Biochemist: How does an antibody grip a surface where greasy side chains lie among charges and amides? It has to cover the former without leaving the latter stripped of water and unpaired. Here that surface belongs to a bacterial stress-response A/B barrel domain-containing protein.

Target sequence: MMKEYIFLFALLLAGHNGFAQKATLAPGAIIHQVFFWLEHPDAMEDKAALKEGLETLNGISEVEMLVLGEPASTMVREVVVSDWDVSEIMFFGSVEDQDIYQNHPLHQAFIKEYGQLWNKVVVFDICVD

Starting antibody Fv: VH: QVQLVQSGAEVKKPGASVKVSCKASGYTFTNFIINWVRQAPGQGLEWMGDIFPYDGKTQYDKKFQGRVTMTRDTSISTAYMELSRLRSDDTAVYYCARLVVYIDHRGTFDVWGQGTTVTVSS VL: DIQMTQSPSFLSASVGDRVTITCRASQGIYNYLAWYQQKPEKAPKRLIYAASTLQSGVPSRFSGSGSGTEFTLTISSLQPEDFATYYCQQTYTILVTFGQGTKLEIK

Computed backbone of the complex, before any changes:
């Protein structure tokens, strides 16, 4: 289950218009990428808590897919940003769906309950061609 | 227009209770946390607690724990704050305020009710 | 709990003056700070959030700066309608904390 979504996501990021064999994102779909820097990056309990909180966002119907991650052990290069702690990758059908997500009560509860775990975030929103 | 409209002024005796209402309009009531803040005459702002209308969950400042109850009625988009065992130092203006929560700056109060004056006197 | 301390508690200034109000947090709160203006017998009004982001509709003479433990609200050219009490609020924790307020009077 998770492996198939990771595979589909990786192919989307490499391709212009979607998945190789399993699914295609329509033009205008949104890939919402969030990278978190923890307040206490060495606290493994805090990292686990943040991931647990992020999983609750799957209860929001507009979230078509959620993938969590940590920095990969790929080759160290200056262009590779790897000083973040947790990543959240989400798929939405449109900008409108992402707006509904942003204002959703579960999303607001997540920020209120878990927001003390991080001190910095960076967001990239990609509109699919 | 996003608005919070509160119930009218109240005069109470020590030992009584007061229940202040806060009616929301112009937005989806269940999507935003409602906070209660009071201000005694000539004093600063004092946070009392909040309620999330989505699920009814509350949290209260320790000073008011045991005396305050915050509730809501989602069918009429209204939040309530009830303060019991009133004392003269509970004389204040009581505000409701909407919390706006974002991932990069957490929460601030973007809309306030007009305030409800509660006077506690013997 | 995070304590928020404003200074000065009281300030008197003339129309056209540049006014600076400070807010100090008892621990680092990054940029999680808001400023409010409250006129007599009125509800507070949000001026600034995220330490420096101006609320839509607020005059550009208002600005905010700072991070960590020290924050400032600046009014670049004081106007008569700026007579008010100003509050800072930390937004870093789930327990809301306000500064004690700064009362600004116009000479």
């Amino acid at each position: 289950m998770m492996k198939e979504y990771i595979f589909l996501f990786a192919l989307l990021l490499a391709g212009h218009n979607g998945f190789a064999q399993k699914a295609t994102l329509a033009p205008g779909a949104i890939i919402h990428q969030v990278f978190f820097w923890l307040e206490h990056p060495d606290a493994m309990e805090d990292k686990a808590a943040l991931k647990e909180g992020l999983e609750t966002l799957n209860g929001i119907s507009e979230v078509e897919m959620l993938v969590l991650g940590e920095p990969a052990s790929t080759m160290v290069r200056e262009v590779v940003v790897s000083d973040w702690d947790v990543s959240e990758i989400m798929f939405f059908g449109s900008v409108e769906d992402q707006d509904i997500y942003q204002n959703h009560p579960l999303h607001q509860a997540f920020i209120k309950e878990y927001g003390q775990l991080w001190n910095k975030v960076v967001v990239f929103d990609i509109c699919v061609d | 227009q996003v608005q919070l409209v509160q119930s009218g002024a109240e005069v109470k005796k020590p030992g009584a209770s007061v229940k202040v209402s806060c009616k929301a309009s112009g937005y989806t009531f269940t999507n935003f946390i409602i906070n209660w803040v009071r201000q005694a005459p000539g004093q600063g702002l004092e946070w009392m607690g909040d309620i999330f209308p989505y699920d009814g969950k509350t949290q209260y400042d320790k000073k008011f724990q045991g005396r305050v109850t915050m509730t809501r009625d989602t069918s009429i988009s209204t939040a309530y704050m009830e303060l019991s065992r009133l004392r003269s130092d509970d004389t204040a203006v009581y505000y409701c305020a909407r919390l706006v929560v974002y991932i990069d700056h957490r929460g601030t109060f973007d809309v306030w009710g007009q305030g409800t004056t509660v006077t506690v006197s013997s | 709990d995070i304590q928020m301390t404003q200074s000065p508690s009281f300030l008197s200034a003339s129309v056209g003056d540049r006014v600076t109000i400070t807010c100090r947090a008892s621990q680092g709160i990054y940029n999680y700070l808001a400023w409010y203006q409250q006129k007599p017998e009125k509800a507070p009004k949000r001026l600034i959030y995220a330490a420096s982001t101006l609320q839509s509709g607020v005059p550009s003479r208002f600005s905010g700066s700072g991070s960590g433990t020290e924050f400032t609200l600046t009014i670049s050219s004081l106007q008569p309608e700026d007579f008010a009490t100003y509050y800072c609020q930390q937004t870093y924790t789930i327990l809301v904390t306000f500064g004690q307020g700064t009362k600004l009077e116009i000479k």

Structural biologist: The site is largely helical, with neighbouring strands and loops. All structures and outcomes here are computed, not measured: a change in binding means a change in how a structure prediction model scores the interface. H: and L: mark the antibody's heavy and light chains, each numbered sequentially, and target residues have no prefix. Each design is built on and compared with the template, the best design so far.

Biochemist: The first design is H:D50T+H:Y54A. H:D50 forms a salt bridge with K112, and H:Y54 rests against P105 and L106. What happens?

Structural biologist: Predicted binding is far weaker, and the model cannot place the antibody with confidence. Losing both a charge pair and an aromatic cover is a plausible cause, though their shares cannot be separated.

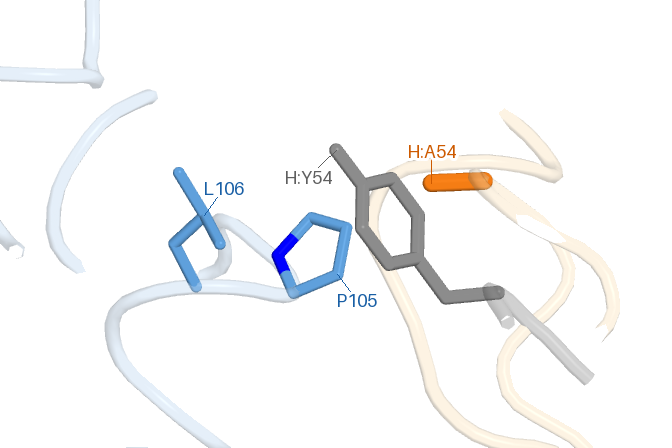
H:Y54A beside P105 and L106, with the old side chain gray, the new one orange and target residues blue. In every panel, a dashed line is a polar contact in that particular model; the discussion ignores those that don't recur across predictions.

Biochemist: What about H:F52L+H:I103L? H:F52 touches P105 and A109, while H:I103 sits against F36, W118 and V121, its backbone hydrogen-bonded to W118.

Structural biologist: It scores below the template, with no reliable structure to inspect. Both positions stay hydrophobic, so shape may matter at one or both.

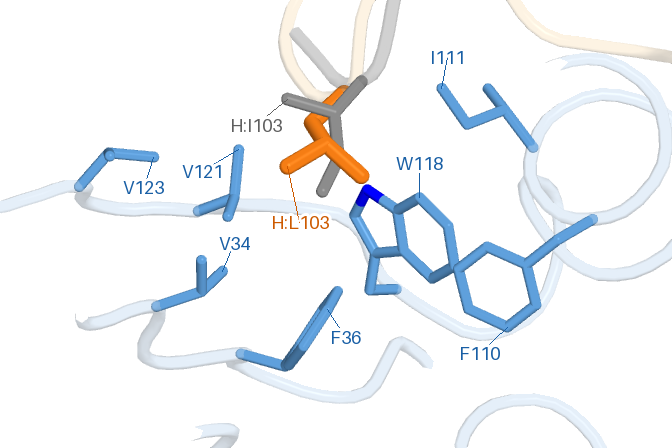
H:I103L among target residues including F36, W118 and V121.

Biochemist: H:R106 lies against G115 and hydrogen-bonds to its backbone. How does H:R106P fare?

Structural biologist: Predicted affinity decreases sharply, and the binding geometry is uncertain. Proline cannot donate that hydrogen bond, and its ring may also distort the CDR-H3 loop.

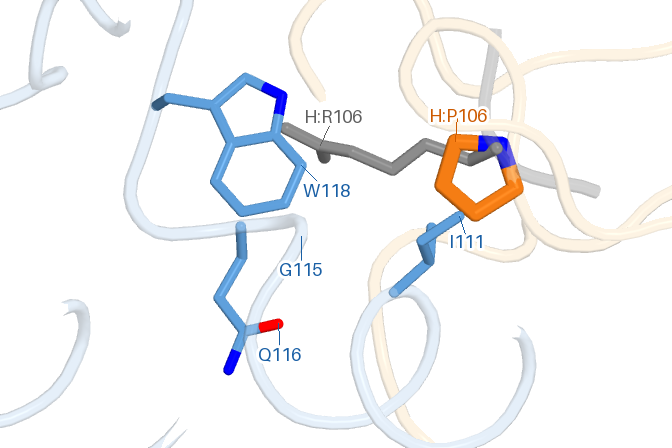
H:R106P near I111, G115, Q116 and W118.

Biochemist: H:D50Y+H:Y102V+H:R106W changes the partners of K112 and G115, along with H:Y102, which only grazes I111. What is the result?

Structural biologist: It is far inferior by the score, and no dependable complex emerges. Tyrosine lacks aspartate's charge and tryptophan lacks arginine's flexible reach, so either could be responsible, as could the valine.

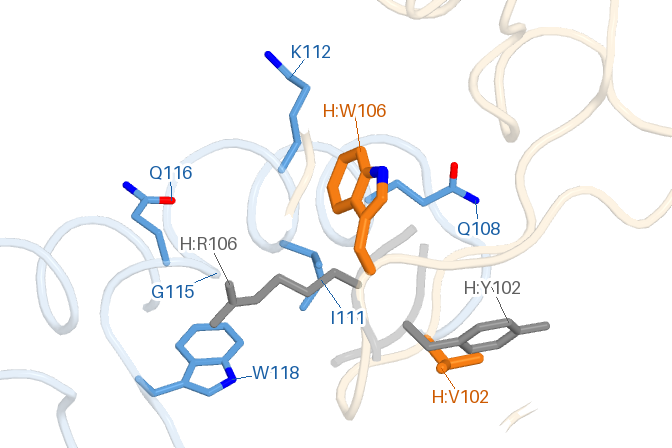
H:R106W and H:Y102V with target residues including I111, K112 and G115.

Biochemist: Next is H:I33F+H:Y54F. H:I33 touches K112, and H:Y54 covers P105 and L106.

Structural biologist: Predicted affinity increases, and this becomes the template. H:F33 reaches A109 as well as K112, while H:F54 keeps only P105. Elsewhere, H:L99 meets K112, H:I103 meets I111 and H:R106 meets Q116. The larger ring at H:33 may fill space along the helix, although the two mutations are not separated here.

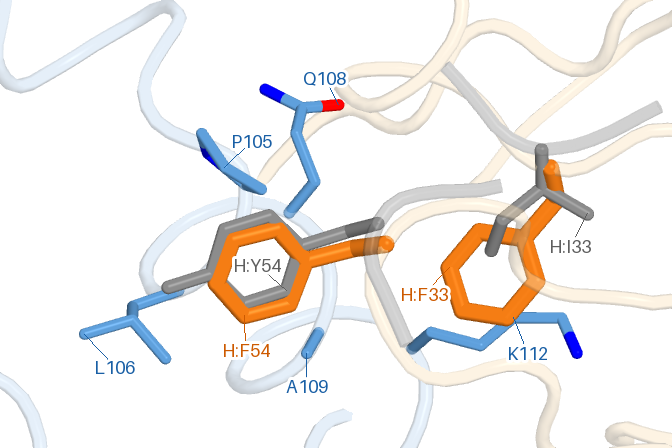
H:I33F and H:Y54F facing P105, L106, Q108, A109 and K112.

Biochemist: From there, consider H:F33Y+H:F52I+H:R106L. The two phenylalanines together cover P105, A109 and K112, and the arginine contacts G115 and Q116.

Structural biologist: That scores far below the template and gives no trustworthy arrangement. A buried hydroxyl, a missing ring or the lost hydrogen bond to G115 could each contribute.

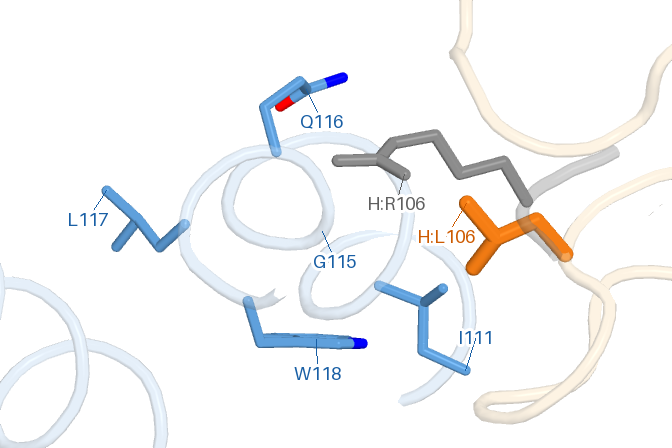
H:R106L near target residues including G115, Q116 and W118.

Biochemist: And H:T30V+H:D104M? H:T30 just brushes P105, and H:D104 hardly reaches V121.

Structural biologist: Predicted binding is much weaker, with the antibody's placement unresolved. Such marginal contacts do not explain it. Perhaps these polar residues help maintain the shapes of their loops.

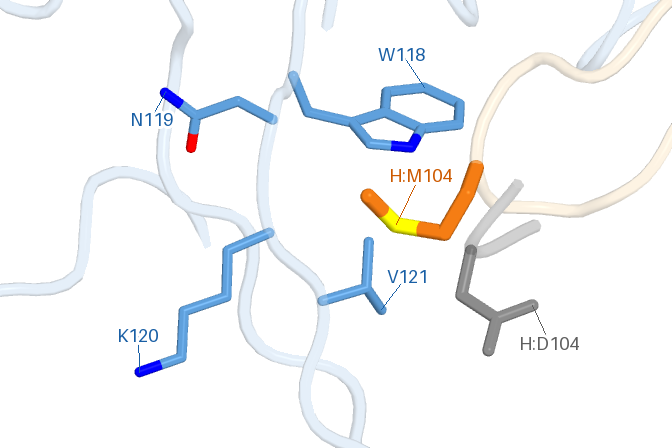
H:D104M beside W118, N119, K120 and V121.

Biochemist: Take H:F52S+H:K57H+H:Y102V. H:F52 lies on P105 and A109, H:K57 has no lasting target contact, and H:Y102 skims I111.

Structural biologist: The design is far inferior by the score, and its contacts cannot be read reliably. I suspect the loss of the H:52 ring, since serine covers little surface, but the other mutations may also matter.

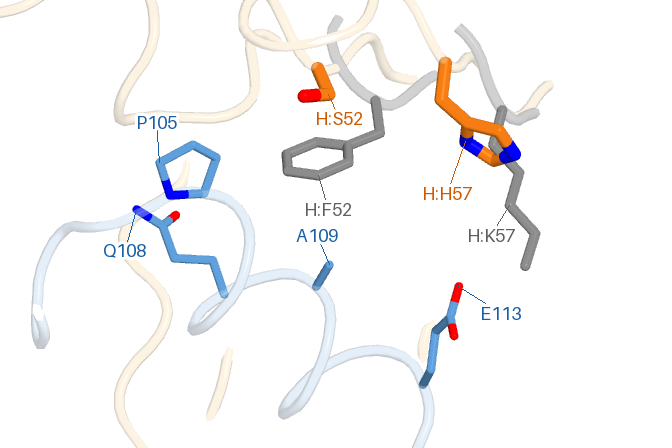
H:F52S and H:K57H with P105, Q108, A109 and E113.

Biochemist: What does H:R106Y+L:Y32Q do? H:R106 engages G115 and Q116, while L:Y32 lightly touches W118 and N119.

Structural biologist: Predicted affinity decreases. H:Y106 still lies against G115 and hydrogen-bonds to the backbones of G115 and Q116, but L:Q32 makes no consistent contact. Those bonds apparently do not offset losing the arginine's charge, the light-chain ring, or both.

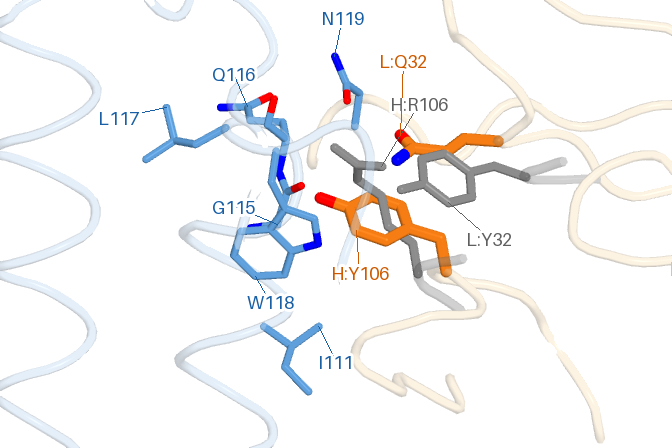
H:R106Y and L:Y32Q near target residues including G115, Q116, W118 and N119.

Biochemist: Now H:F54Y+H:I103L+L:Y92W. H:F54 touches P105, H:I103 nestles among F36, I111, W118 and V121, and L:Y92 hydrogen-bonds to E39.

Structural biologist: This scores above the template and replaces it. H:Y54 regains L106, H:L103 adds V34 while keeping the isoleucine's contacts, and L:W92 trades the hydrogen bond for packing against E39 and N119. H:F32 also reaches N103, and the H:V101 backbone bonds to Q108. Broader packing probably helps, but no single mutation can take the credit. H:I103L also appears in the lower-scoring pair with H:F52L, which casts suspicion on H:F52L, though the backgrounds differ.

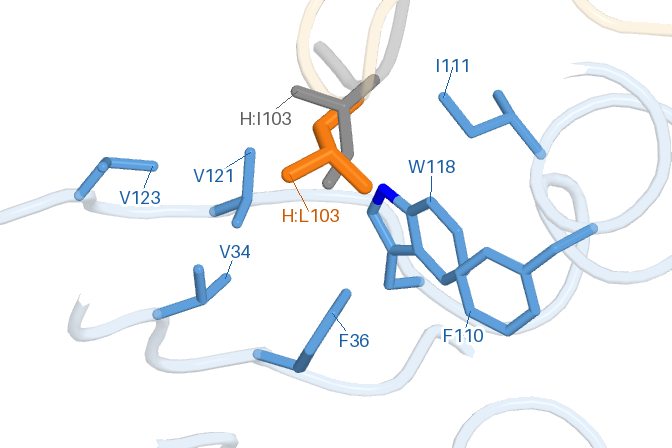
H:I103L amid target residues including V34, F36, I111, W118 and V121.

Biochemist: H:N31 hydrogen-bonds to the N103 backbone and touches P105. What follows from H:N31R alone?

Structural biologist: Predicted binding is far weaker. Arginine lies against N103 and P105 but makes no hydrogen bond there, while H:F32 loses N103 and H:L103 loses V34. The short amide seems to fit a spacing that a long, charged side chain cannot.

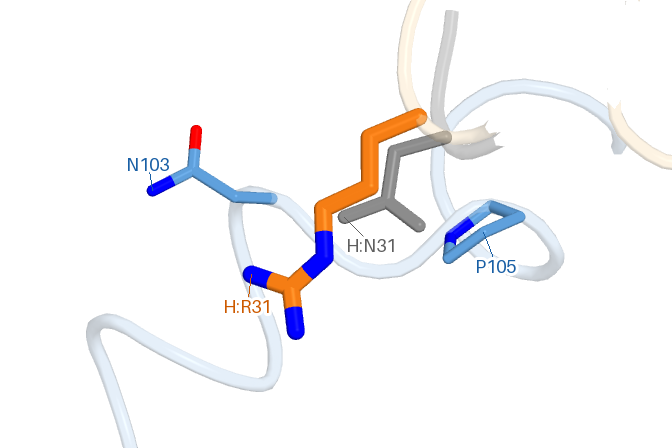
H:N31R next to N103 and P105.

Biochemist: H:V101 contacts Q108 and I111, with a backbone hydrogen bond to Q108. How about H:V101N?

Structural biologist: It scores far below the template, and the model settles on no convincing complex. An amide against I111 probably gives up water without finding a replacement partner.

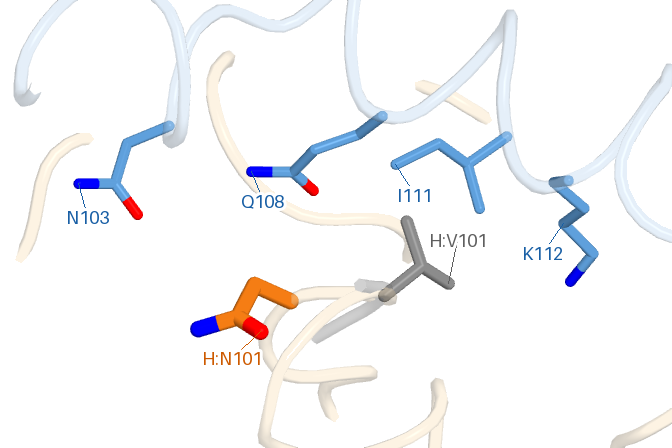
H:V101N with N103, Q108, I111 and K112.

Biochemist: And H:F33Q, at the ring that lies against A109 and K112?

Structural biologist: Predicted affinity decreases greatly. Glutamine touches K112 and even hydrogen-bonds to it, but the A109 contact goes, as does the contact between H:L99 and K112. This suggests that nonpolar coverage is worth more here than an extra hydrogen bond. Lysine, after all, has a long hydrocarbon stem beneath its charge.

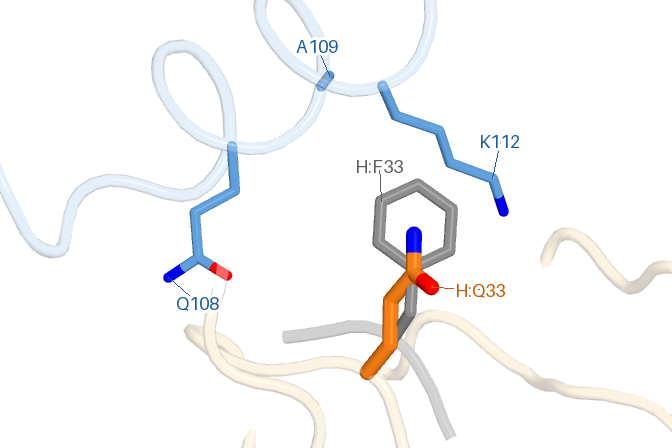
H:F33Q beside Q108, A109 and K112.

Biochemist: What about H:V101Y, replacing the valine that sits against Q108 and I111?

Structural biologist: It is superior by the score and becomes the template. H:Y101 keeps the backbone bond to Q108 and lies across I111 and K112. Its neighbours adjust: H:F33 gains Q108, while H:F52 loses A109, H:L99 loses K112 and H:L103 loses V121. Unlike asparagine, tyrosine offers a broad, mostly nonpolar face, which likely suits this stretch of helix.

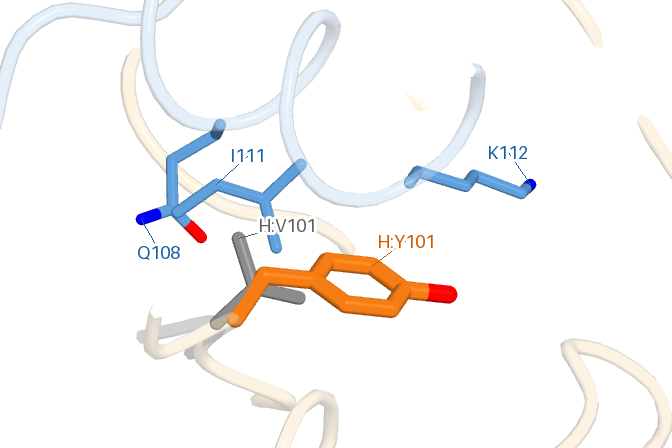
H:V101Y alongside Q108, I111 and K112.

Biochemist: Then H:D104F+L:W92R. H:D104 grazes V121, while L:W92 covers E39 and N119 and bonds to Q116 through its own backbone.

Structural biologist: Predicted binding is much weaker. L:R92 forms a salt bridge with E39 and hydrogen-bonds to the Q116 and W118 backbones, while H:F104 still scarcely meets V121. H:F52 gains Q108 and H:R106 gains W118, but H:N31 loses its packing against N103, and H:F32 loses both N103 and Q108. The new polar contacts may come at the expense of CDR-H1's fit, or losing the aspartate may unsettle CDR-H3.

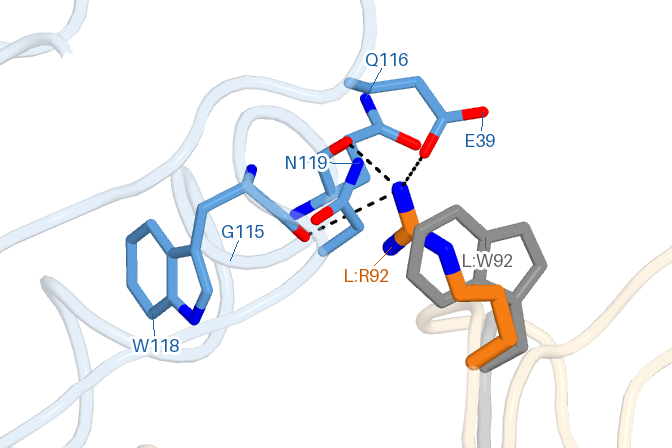
L:W92R with E39, G115, Q116, W118 and N119.

Biochemist: L:Y30 touches and hydrogen-bonds to both E39 and N119. Where does L:Y30S land?

Structural biologist: Predicted affinity is about unchanged, and the template stays. Serine has no persistent target contact, and L:W92 loses N119. The tyrosine's bonds may be worth little more than the bonds to water that replace them.

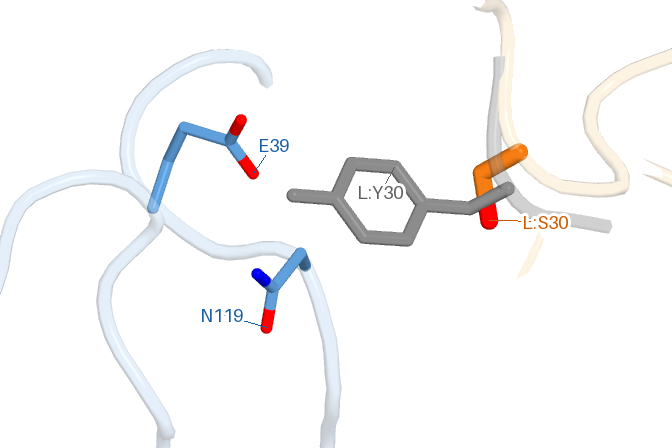
L:Y30S near E39 and N119.

Biochemist: How does H:N31E+H:F33Q+H:D104I compare? H:N31 bonds to the N103 backbone and touches P105, H:F33 now contacts Q108 and K112, and H:D104 brushes V121.

Structural biologist: It is far inferior by the score, with no well-defined binding mode. H:F33Q is already costly alone in an earlier template, and glutamate cannot donate a hydrogen bond as asparagine does, so several penalties may combine.

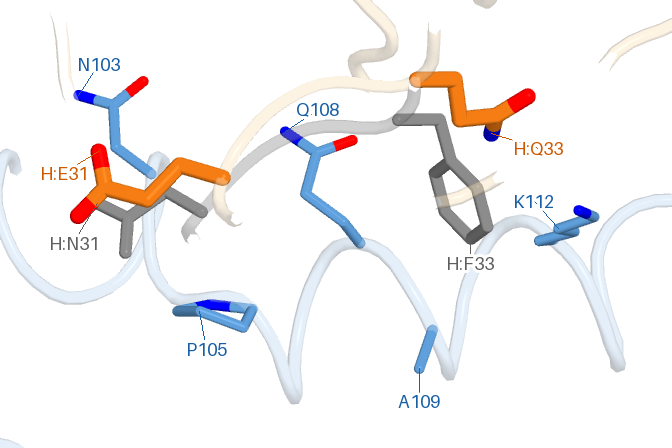
H:N31E and H:F33Q facing N103, P105, Q108, A109 and K112.

Biochemist: Which design ranks highest overall?

Structural biologist: The one carrying H:I33F+H:V101Y+H:I103L+L:Y92W relative to the start, with H:54 back to tyrosine. It scores far above the starting design, and its interface is confidently predicted.

Its sequence: VH: QVQLVQSGAEVKKPGASVKVSCKASGYTFTNFFINWVRQAPGQGLEWMGDIFPYDGKTQYDKKFQGRVTMTRDTSISTAYMELSRLRSDDTAVYYCARLVYYLDHRGTFDVWGQGTTVTVSS VL: DIQMTQSPSFLSASVGDRVTITCRASQGIYNYLAWYQQKPEKAPKRLIYAASTLQSGVPSRFSGSGSGTEFTLTISSLQPEDFATYYCQQTWTILVTFGQGTKLEIK

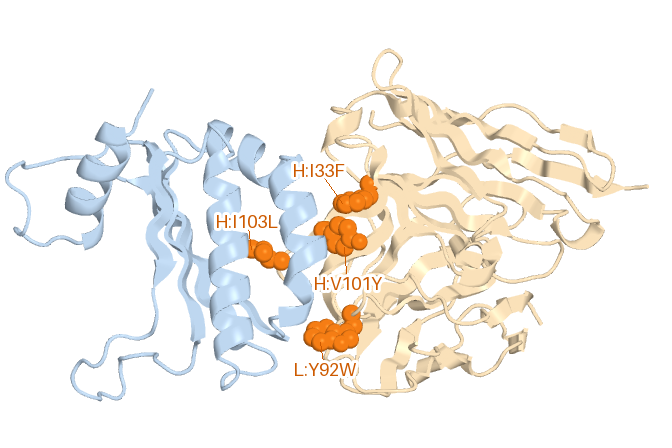
The whole final complex, with the target pale blue, the antibody pale orange and side chains that differ from the start as orange spheres.

Biochemist: So what does this target want from a binder?

Structural biologist: The predictions favor aromatic cover along the helical surface: phenylalanine at H:33 and tyrosine at H:101 around Q108, I111 and K112, with H:F52 and H:Y54 over P105. They favor an aliphatic side chain at H:103, here leucine, among V34, F36, I111 and W118, and they accommodate tryptophan at L:92 against E39 and N119.

Around that packing, they favor a short amide at H:31 for the N103 backbone, an acid at H:50 for K112, and arginine at H:106 beside G115 and Q116. Single mutations support the preferences at H:31, H:33 and H:101 and argue against proline at H:106. The rest come from combined mutations and are less certain.

The changes to avoid are amides at H:33 or H:101, long or charged replacements at H:31, and probably removal of the H:52 ring or the H:50 charge. Contacts alone are an imperfect guide: the well-connected L:Y30 can become serine with little predicted effect, whereas every design that replaces the nearly contact-free H:D104, always alongside other mutations, scores far below its template.